The starting design was a 70-residue minibinder with two helices, set against a chalcone isomerase domain-containing protein from Pseudomonadota. All structures here were predicted, and each binding outcome was computed from them rather than measured.

Target sequence: MGIGLRWIAGAVHCVVLSLSLAGGPARADQAWQQAVPQAKLLGSGEMTWFGLHIYRAGLWSAQAPFDPTRPFALQLTYHMSISRQRLASASIDEIRRLSAAPIASDTLLRWQAALERTLVDVARDDQLIGVYLPGRGMQLYDADKLLGEIDDPALARAFFDIWLGPGTRDQGLRRRLLGQ

Starting binder sequence: SLKEAMESDFRFYKPFFIQQASDFARRFARDRRKGKKGKGDDEDDEEELRQLLRALVIFLAMERFLEENQ

The binder's first helix made most of the contacts. Its Ser8 and Asp9 bonded to target Arg169, while Phe12, Tyr13, Phe16 and Phe17 covered a largely hydrophobic surface that included target Met47, Trp49, Leu52, Ile54 and Met80. Further along, binder Asp23 hydrogen-bonded to the backbone of target Ser81. From the second helix, Ile58, Phe59 and Met62 lay against the target's Trp49–Phe50 stretch, and Glu48 formed a salt bridge with target Arg124. Each variant was compared with its parent, the best design up to that point.

The first variant carried Phe16Ile, in the first helix, where the ring had rested on target Ile54, Met80, Ile82 and Arg86. This substitution was expected to hurt binding severely, and the binder could no longer be placed with confidence. In this background, the shorter, branched side chain may have filled too little of the hydrophobic patch to anchor the helix.

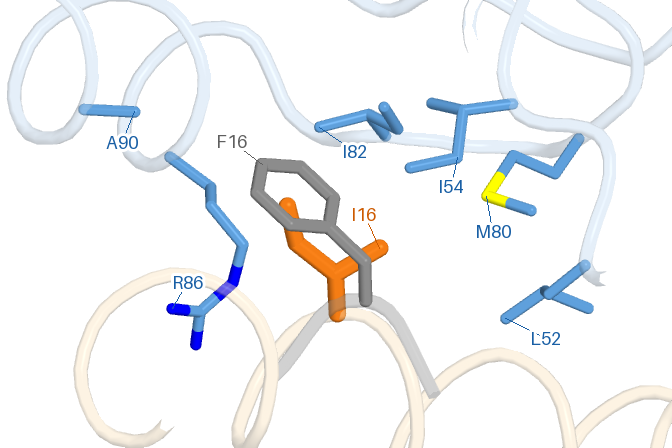
Binder Phe16Ile near target Ile54, Met80, Ile82 and Arg86, with the old side chain gray, the new one orange and target residues blue. Here and below, any dashes link polar atoms that lie close in one sampled model; the description keeps to bonds found in a majority of the models.

Met6Val altered a first-helix residue that had no consistent contact with the target. It was expected to help, and the variant became the parent. Val6 made no steady contact either, so direct interactions did not explain the gain. The binder did shift, and in the new pose its second helix lay against residues near the target's N-terminus.

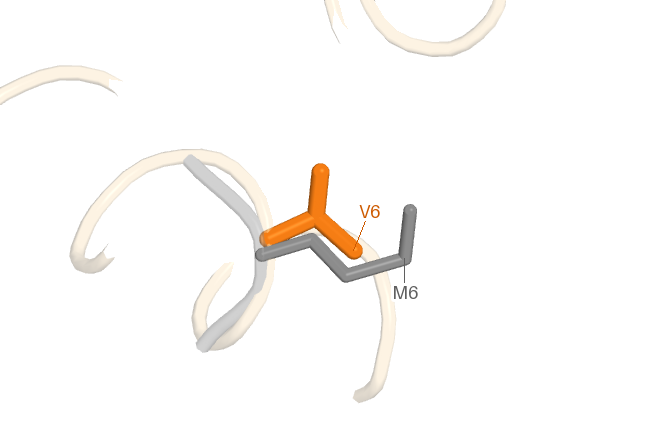
Binder Met6Val, with the old binder overlaid on the new pose and no target residue close enough to draw.

Glu48Gln removed the charge from a second-helix residue that now touched target Gly10 and Ala11. Predicted binding was essentially unchanged, and the parent was kept. The pose shifted and Gln48 had no stable partner, suggesting that neither the charge nor this contact contributed much.

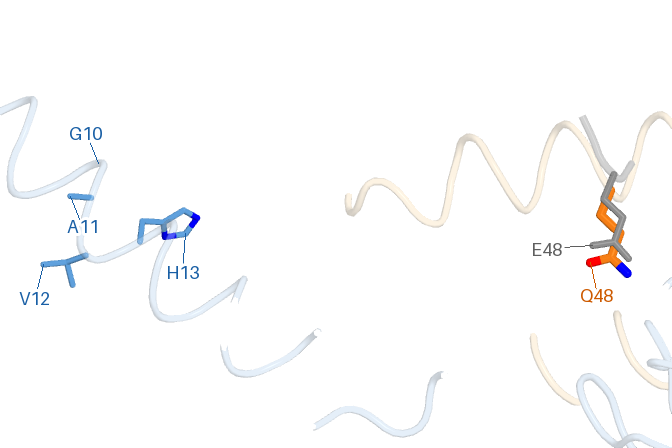
Binder Glu48Gln beside target Gly10, Ala11, Val12 and His13.

Phe12Lys replaced a first-helix ring that lay against target Met47, Glu94 and Arg169. The substitution was expected to hurt greatly, with no reliable pose remaining. Although lysine might have paired with Glu94, it probably could not replace a broad nonpolar face, and it would have brought positive charge close to Arg169.

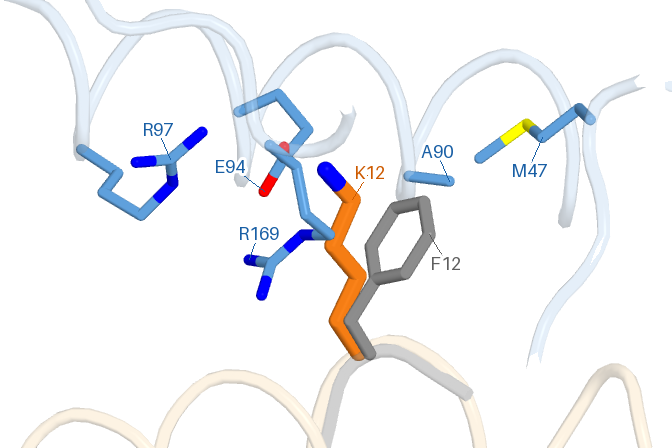
Binder Phe12Lys, overlaid on the earlier pose, near target Met47, Glu94 and Arg169.

The next variant combined Tyr13Phe, Phe17Trp, Glu48Gln and Ile58Leu. In the parent, Tyr13 touched target Trp49, Ile54 and Arg169, Phe17 touched target Leu52, Glu48 touched Gly10 and Ala11, and Ile58 touched Trp49 and Phe50. Together the substitutions were expected to hurt. In a shifted pose, Phe13 added target Met47 to its partners, Trp17 and Leu58 kept theirs, and Gln48 only grazed target Arg124. The contacts offered no clear cause, although Glu48Gln had been neutral alone.

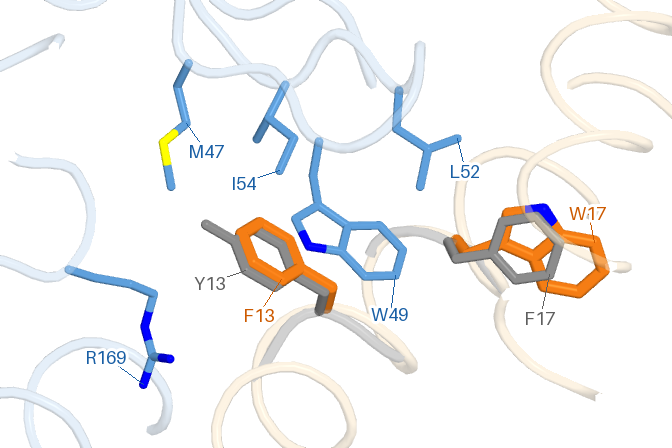
Binder Tyr13Phe and Phe17Trp with target Met47, Trp49, Leu52, Ile54 and Arg169.

Phe12Asn, Asp23Met, Leu52Met and Glu63Met were introduced together. Binder Phe12 had contacted target Met47, Glu94 and Arg169, Asp23 had bonded to the Ser81 backbone, binder Leu52 had rested on target Ala9 and Gly10, and Glu63 had no regular partner. The set was expected to hurt badly, and its placement was uncertain. Loss of the Phe12 ring was a plausible cause, given the lysine result, but methionine also could not preserve the Asp23 hydrogen bond.

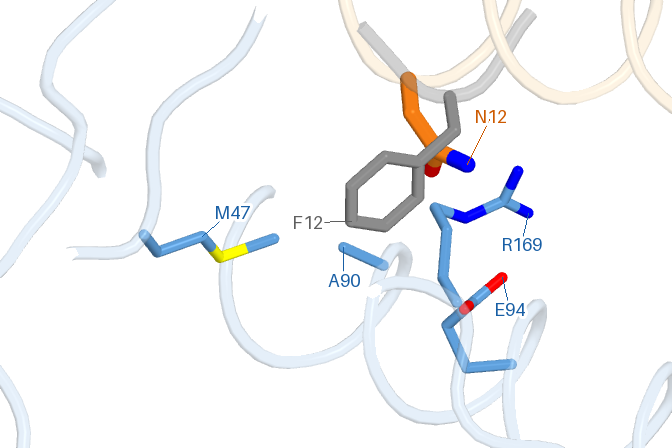
Binder Phe12Asn, overlaid on the earlier pose, near target Met47, Ala90, Glu94 and Arg169.

Another variant carried Ser8Asn, Tyr13Lys, Leu52Arg and Arg54Glu. Binder Ser8 had hydrogen-bonded to target Arg169, and Tyr13 had lain against Trp49, Ile54 and Arg169. In the second helix, Leu52 had met target Ala9 and Gly10, while Arg54 brushed Phe50. These changes were expected to hurt binding heavily, and no dependable pose emerged. Lysine at position 13 was likely a poor match for hydrophobic neighbors and an arginine, though its effect was not isolated.

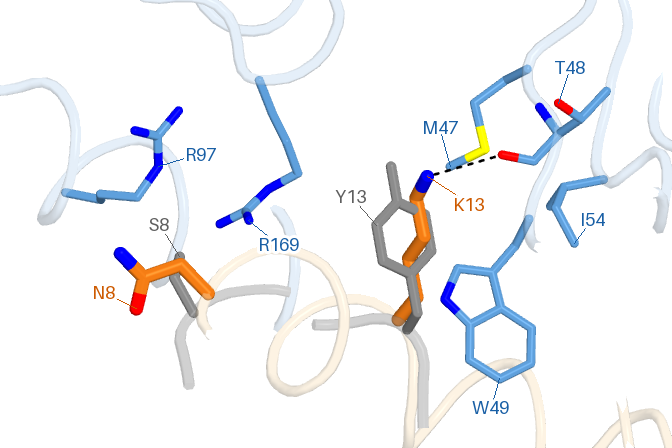
Binder Tyr13Lys and Ser8Asn near target Met47, Trp49, Ile54 and Arg169.

Leu52Trp enlarged the binder's second-helix residue that sat on target Ala9 and Gly10. On its own, it was expected to hurt. The binder adopted a different pose, with Trp52 against target Leu52 and Met80. The bulky indole may have favored an arrangement that suited the rest of the interface less well.

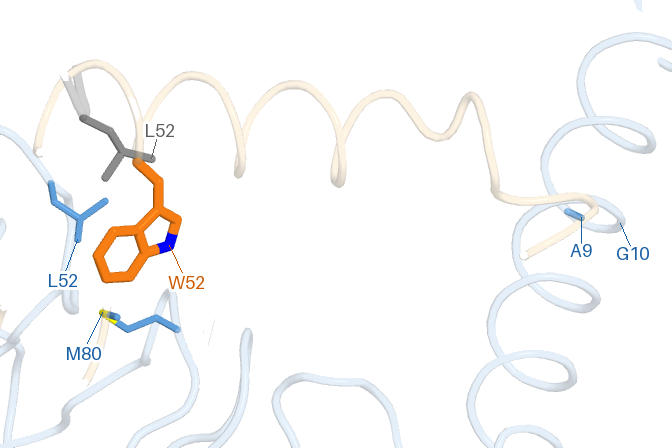
Binder Leu52Trp with target Ala9, Gly10, Leu52 and Met80.

Glu48Leu put a hydrophobic side chain at the position touching target Gly10 and Ala11. This too was expected to hurt. The pose moved, and Leu48 found no lasting contact. Because glutamine had also lost that contact without penalty, the cost may have come from leaving a nonpolar group exposed.

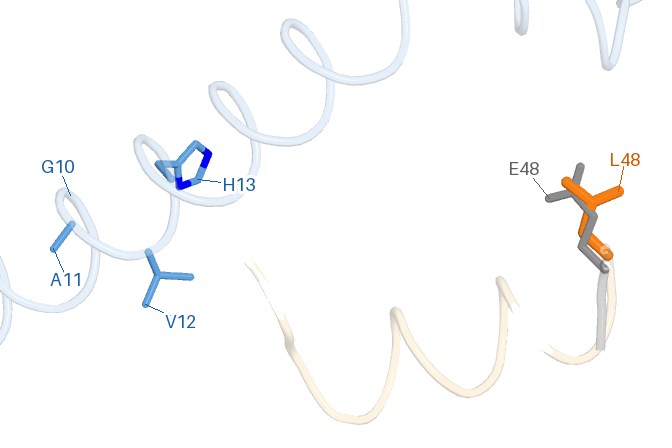
Binder Glu48Leu beside target Gly10, Ala11, Val12 and His13.

Tyr13Phe was then combined with Phe24Tyr, Glu48Val and Leu49Gly. Binder Tyr13 had touched target Trp49, Ile54 and Arg169, and the other three had collectively covered target Ile8 through Ala11. The combination was expected to hurt considerably. Phe13 again added Met47, but the other new residues made no steady contacts. As the pose shifted, binder Phe12 lost target Met47 and Ile58 lost Trp49. Glycine may also have loosened the second helix, though no single cause could be assigned.

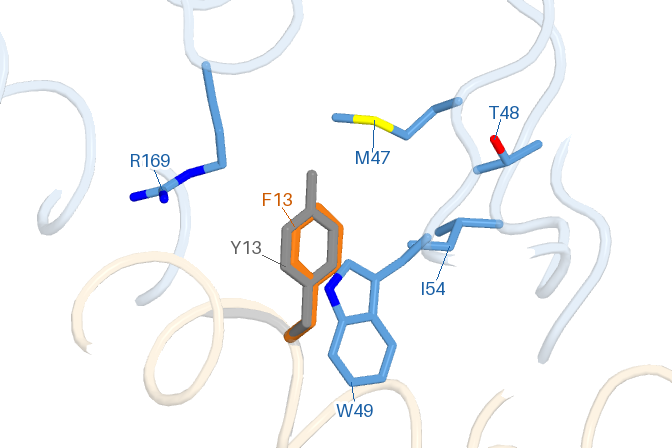
Binder Tyr13Phe among target Met47, Thr48, Trp49, Ile54 and Arg169.

Gln19Val, Gln51Met, Phe59Tyr and Glu63Asn spanned both helices. The first three original residues had touched target Met80, Gly51 and Trp49, respectively, whereas Glu63 had no consistent partner. This variant was expected to hurt by a wide margin. The three contacts survived, Met51 also reached target Leu52, and Asn63 remained free. However, the binder shifted, losing the bond from its Asp23 to target Ser81 and the contact from its Ile58 to Trp49. Those losses may have contributed, but did not clearly account for so large a drop.

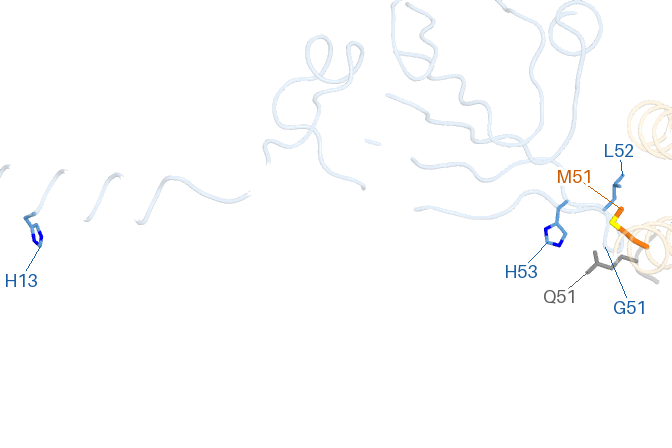
Binder Gln51Met near target His13, Gly51, Leu52 and His53.

Glu48Asn placed a shorter, neutral polar residue where the parent met target Gly10 and Ala11. It was expected neither to help nor to hurt, so the parent stood. Asn48 made no steady contact, and the shifted binder lost its Asp23 bond to target Ser81, which therefore appeared dispensable here. As with glutamine, a polar side chain seemed sufficient at position 48.

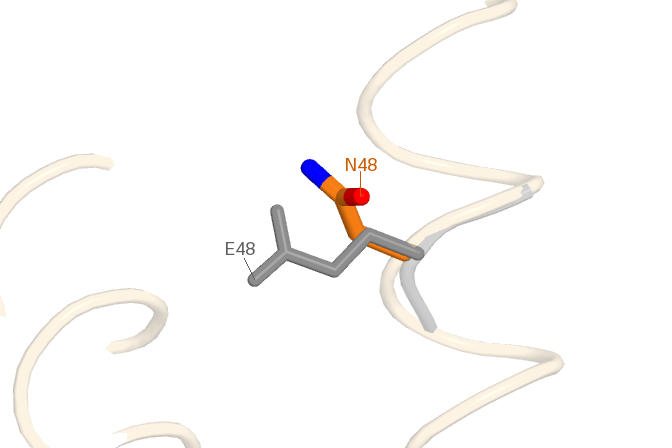
Binder Glu48Asn, with the old binder overlaid on the new pose and no target residue within drawing range.

Phe16Val, Glu48Trp, Leu52Trp and Met62Ile were tested as a group. Binder Phe16 had covered target Ile54, Met80 and Ile82, Glu48 and Leu52 had lain along target Ala9 through Ala11, and Met62 had touched Trp49. The group was expected to hurt severely and yielded no trustworthy pose. Leu52Trp had already been unfavorable alone, and a nonpolar residue at 48 or reduced packing at 16 could have added to the damage.

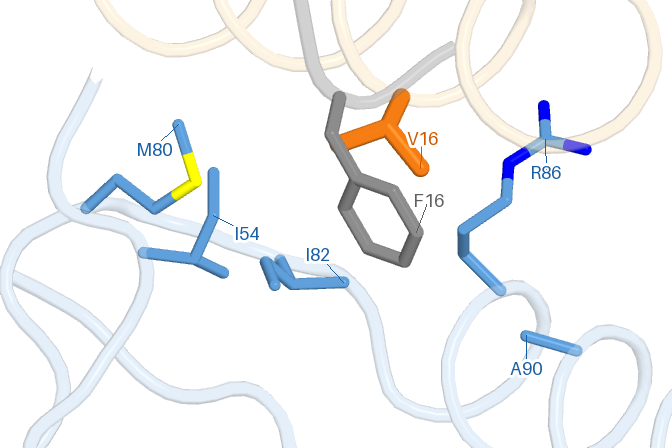
Binder Phe16Val near target Ile54, Met80, Ile82, Arg86 and Ala90.

A further variant contained Phe12Ser, Phe17Pro, Glu47Lys and Glu48Tyr. The two binder rings had contacted target Met47, Glu94 and Arg169 (Phe12) and target Leu52 (Phe17). Glu48 had touched Gly10 and Ala11, and Glu47 had no stable contact. These substitutions were expected to hurt greatly, leaving the binder without a well-defined position. Removing both rings while putting proline into the main binding helix was a likely, though unseparated, cause.

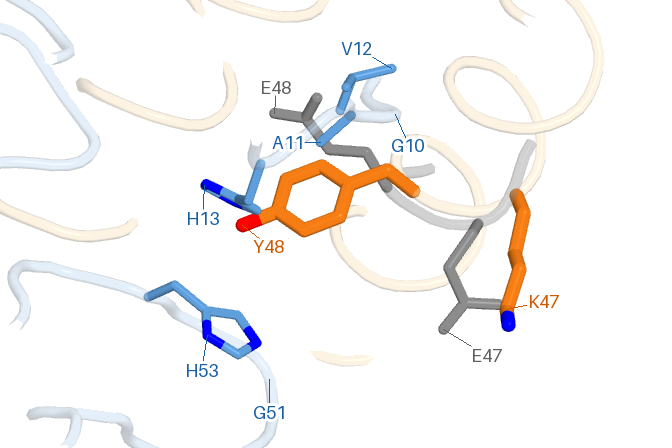
Binder Glu48Tyr and Glu47Lys, overlaid on the earlier pose, near target Gly10 through His13, Gly51 and His53.

Phe16Ile reappeared alongside Gln20Leu, Gly40Lys and Phe59Leu. In the parent, Phe16 touched target Ile54, Met80 and Ile82, Gln20 touched Met80, Phe59 touched Trp49, and Gly40 had no steady partner. The combination was expected to help, and all four substitutions passed into the new parent. Ile16 retained target Ile54 and Met80, Leu20 bridged target Leu52 and Met80, Leu59 stayed on Trp49, and Lys40 remained free.

With the accompanying shift, binder Gln19, Arg27 and Gln51 gained target Ser81, Arg124 and Leu52, respectively, while binder Tyr13, Phe17 and Ile58 lost target Ile54, Leu52 and Trp49. Leu20, one helical turn from Ile16, may have supplied packing that the smaller residue lacked alone. The other substitutions or the inherited Val6 could also have explained the contrast with the first variant.

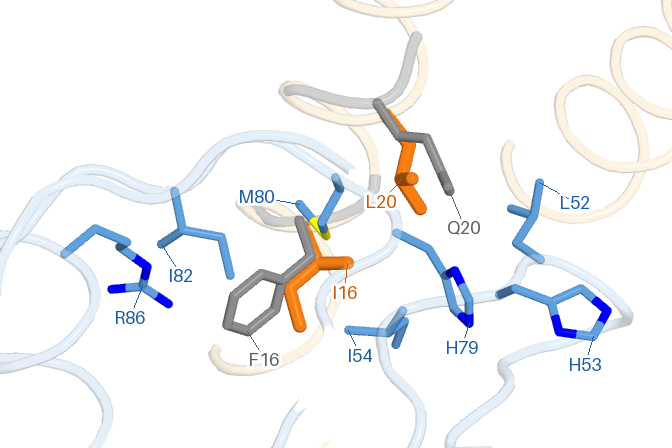
Binder Phe16Ile and Gln20Leu with target Leu52, Ile54, Met80, Ile82 and Arg86.

Arg11Lys exchanged one basic residue for another at a first-helix position with no regular target contact. No appreciable change in binding was expected, and it was not retained. The pose shifted, but Lys11 also stayed clear of the target, consistent with a tolerant position.

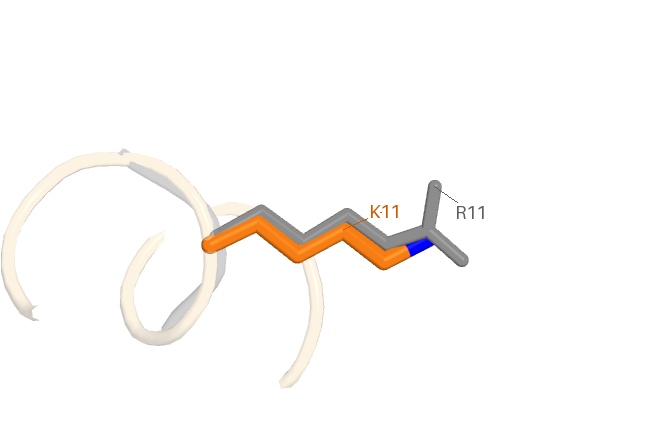
Binder Arg11Lys, with no target residue near enough to be shown.

Phe10Tyr added a hydroxyl to a neighboring ring that likewise lacked a steady partner. It was expected to make little difference, and the parent was kept. Despite a shift in pose, Tyr10 formed no lasting contact, so the hydroxyl presumably had little to offer the interface.

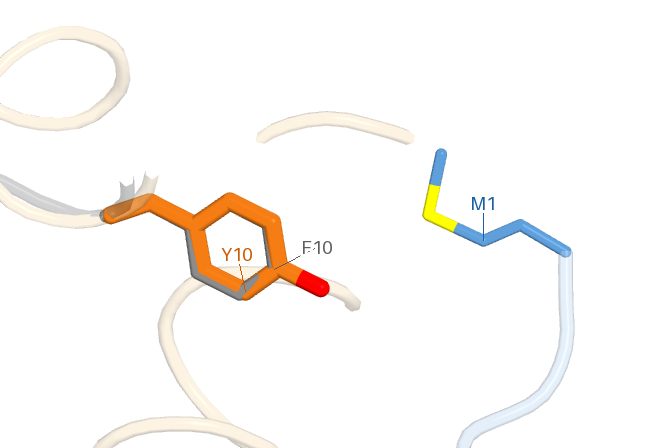
Binder Phe10Tyr, with the old binder overlaid on the new pose, near target Met1.

The best design overall carried Met6Val, Phe16Ile, Gln20Leu, Gly40Lys and Phe59Leu. Its interface was confidently modelled, and it was predicted to bind far better than the starting design.

Final binder sequence: SLKEAVESDFRFYKPIFIQLASDFARRFARDRRKGKKGKKDDEDDEEELRQLLRALVILLAMERFLEENQ

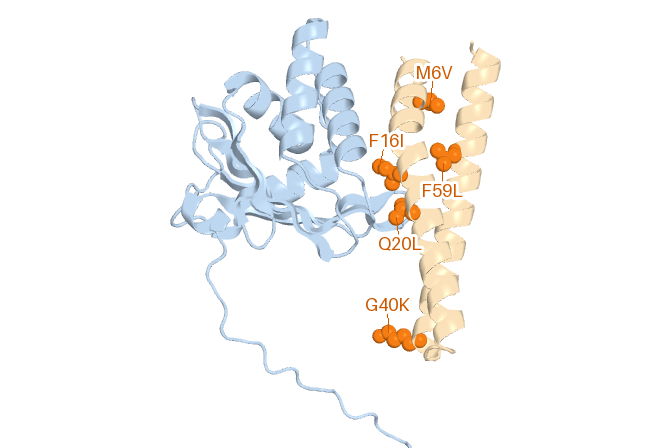
The final complex, with the target pale blue, the binder pale orange and side chains that differ from the start as orange spheres.

The predictions favored a binder with a hydrophobic first-helix face and polar contacts at either end. Aromatic Phe12 lay against target Met47, Glu94 and Arg169, and Tyr13 against Trp49 and Arg169. Aliphatic Ile16 and Leu20 together covered target Leu52, Ile54 and Met80. At the ends, binder Ser8 and acidic Asp9 engaged target Arg169, and Asp23 bonded to the Ser81 backbone. The second helix supplied nonpolar support, with binder Leu52 on target Leu52, Ala55 and Leu59 on Trp49, and Ile58 on Phe50. Conservative changes at binder positions 10 and 11 were tolerated, as were neutral polar residues at 48.

The predictions disfavored lysine at binder position 12, leucine at 48, tryptophan at 52 and shrinking Phe16 alone in the starting design. Less directly, since they were tested only in combinations, the results argued against small polar residues at 12, lysine at 13, and proline or glycine within the helices.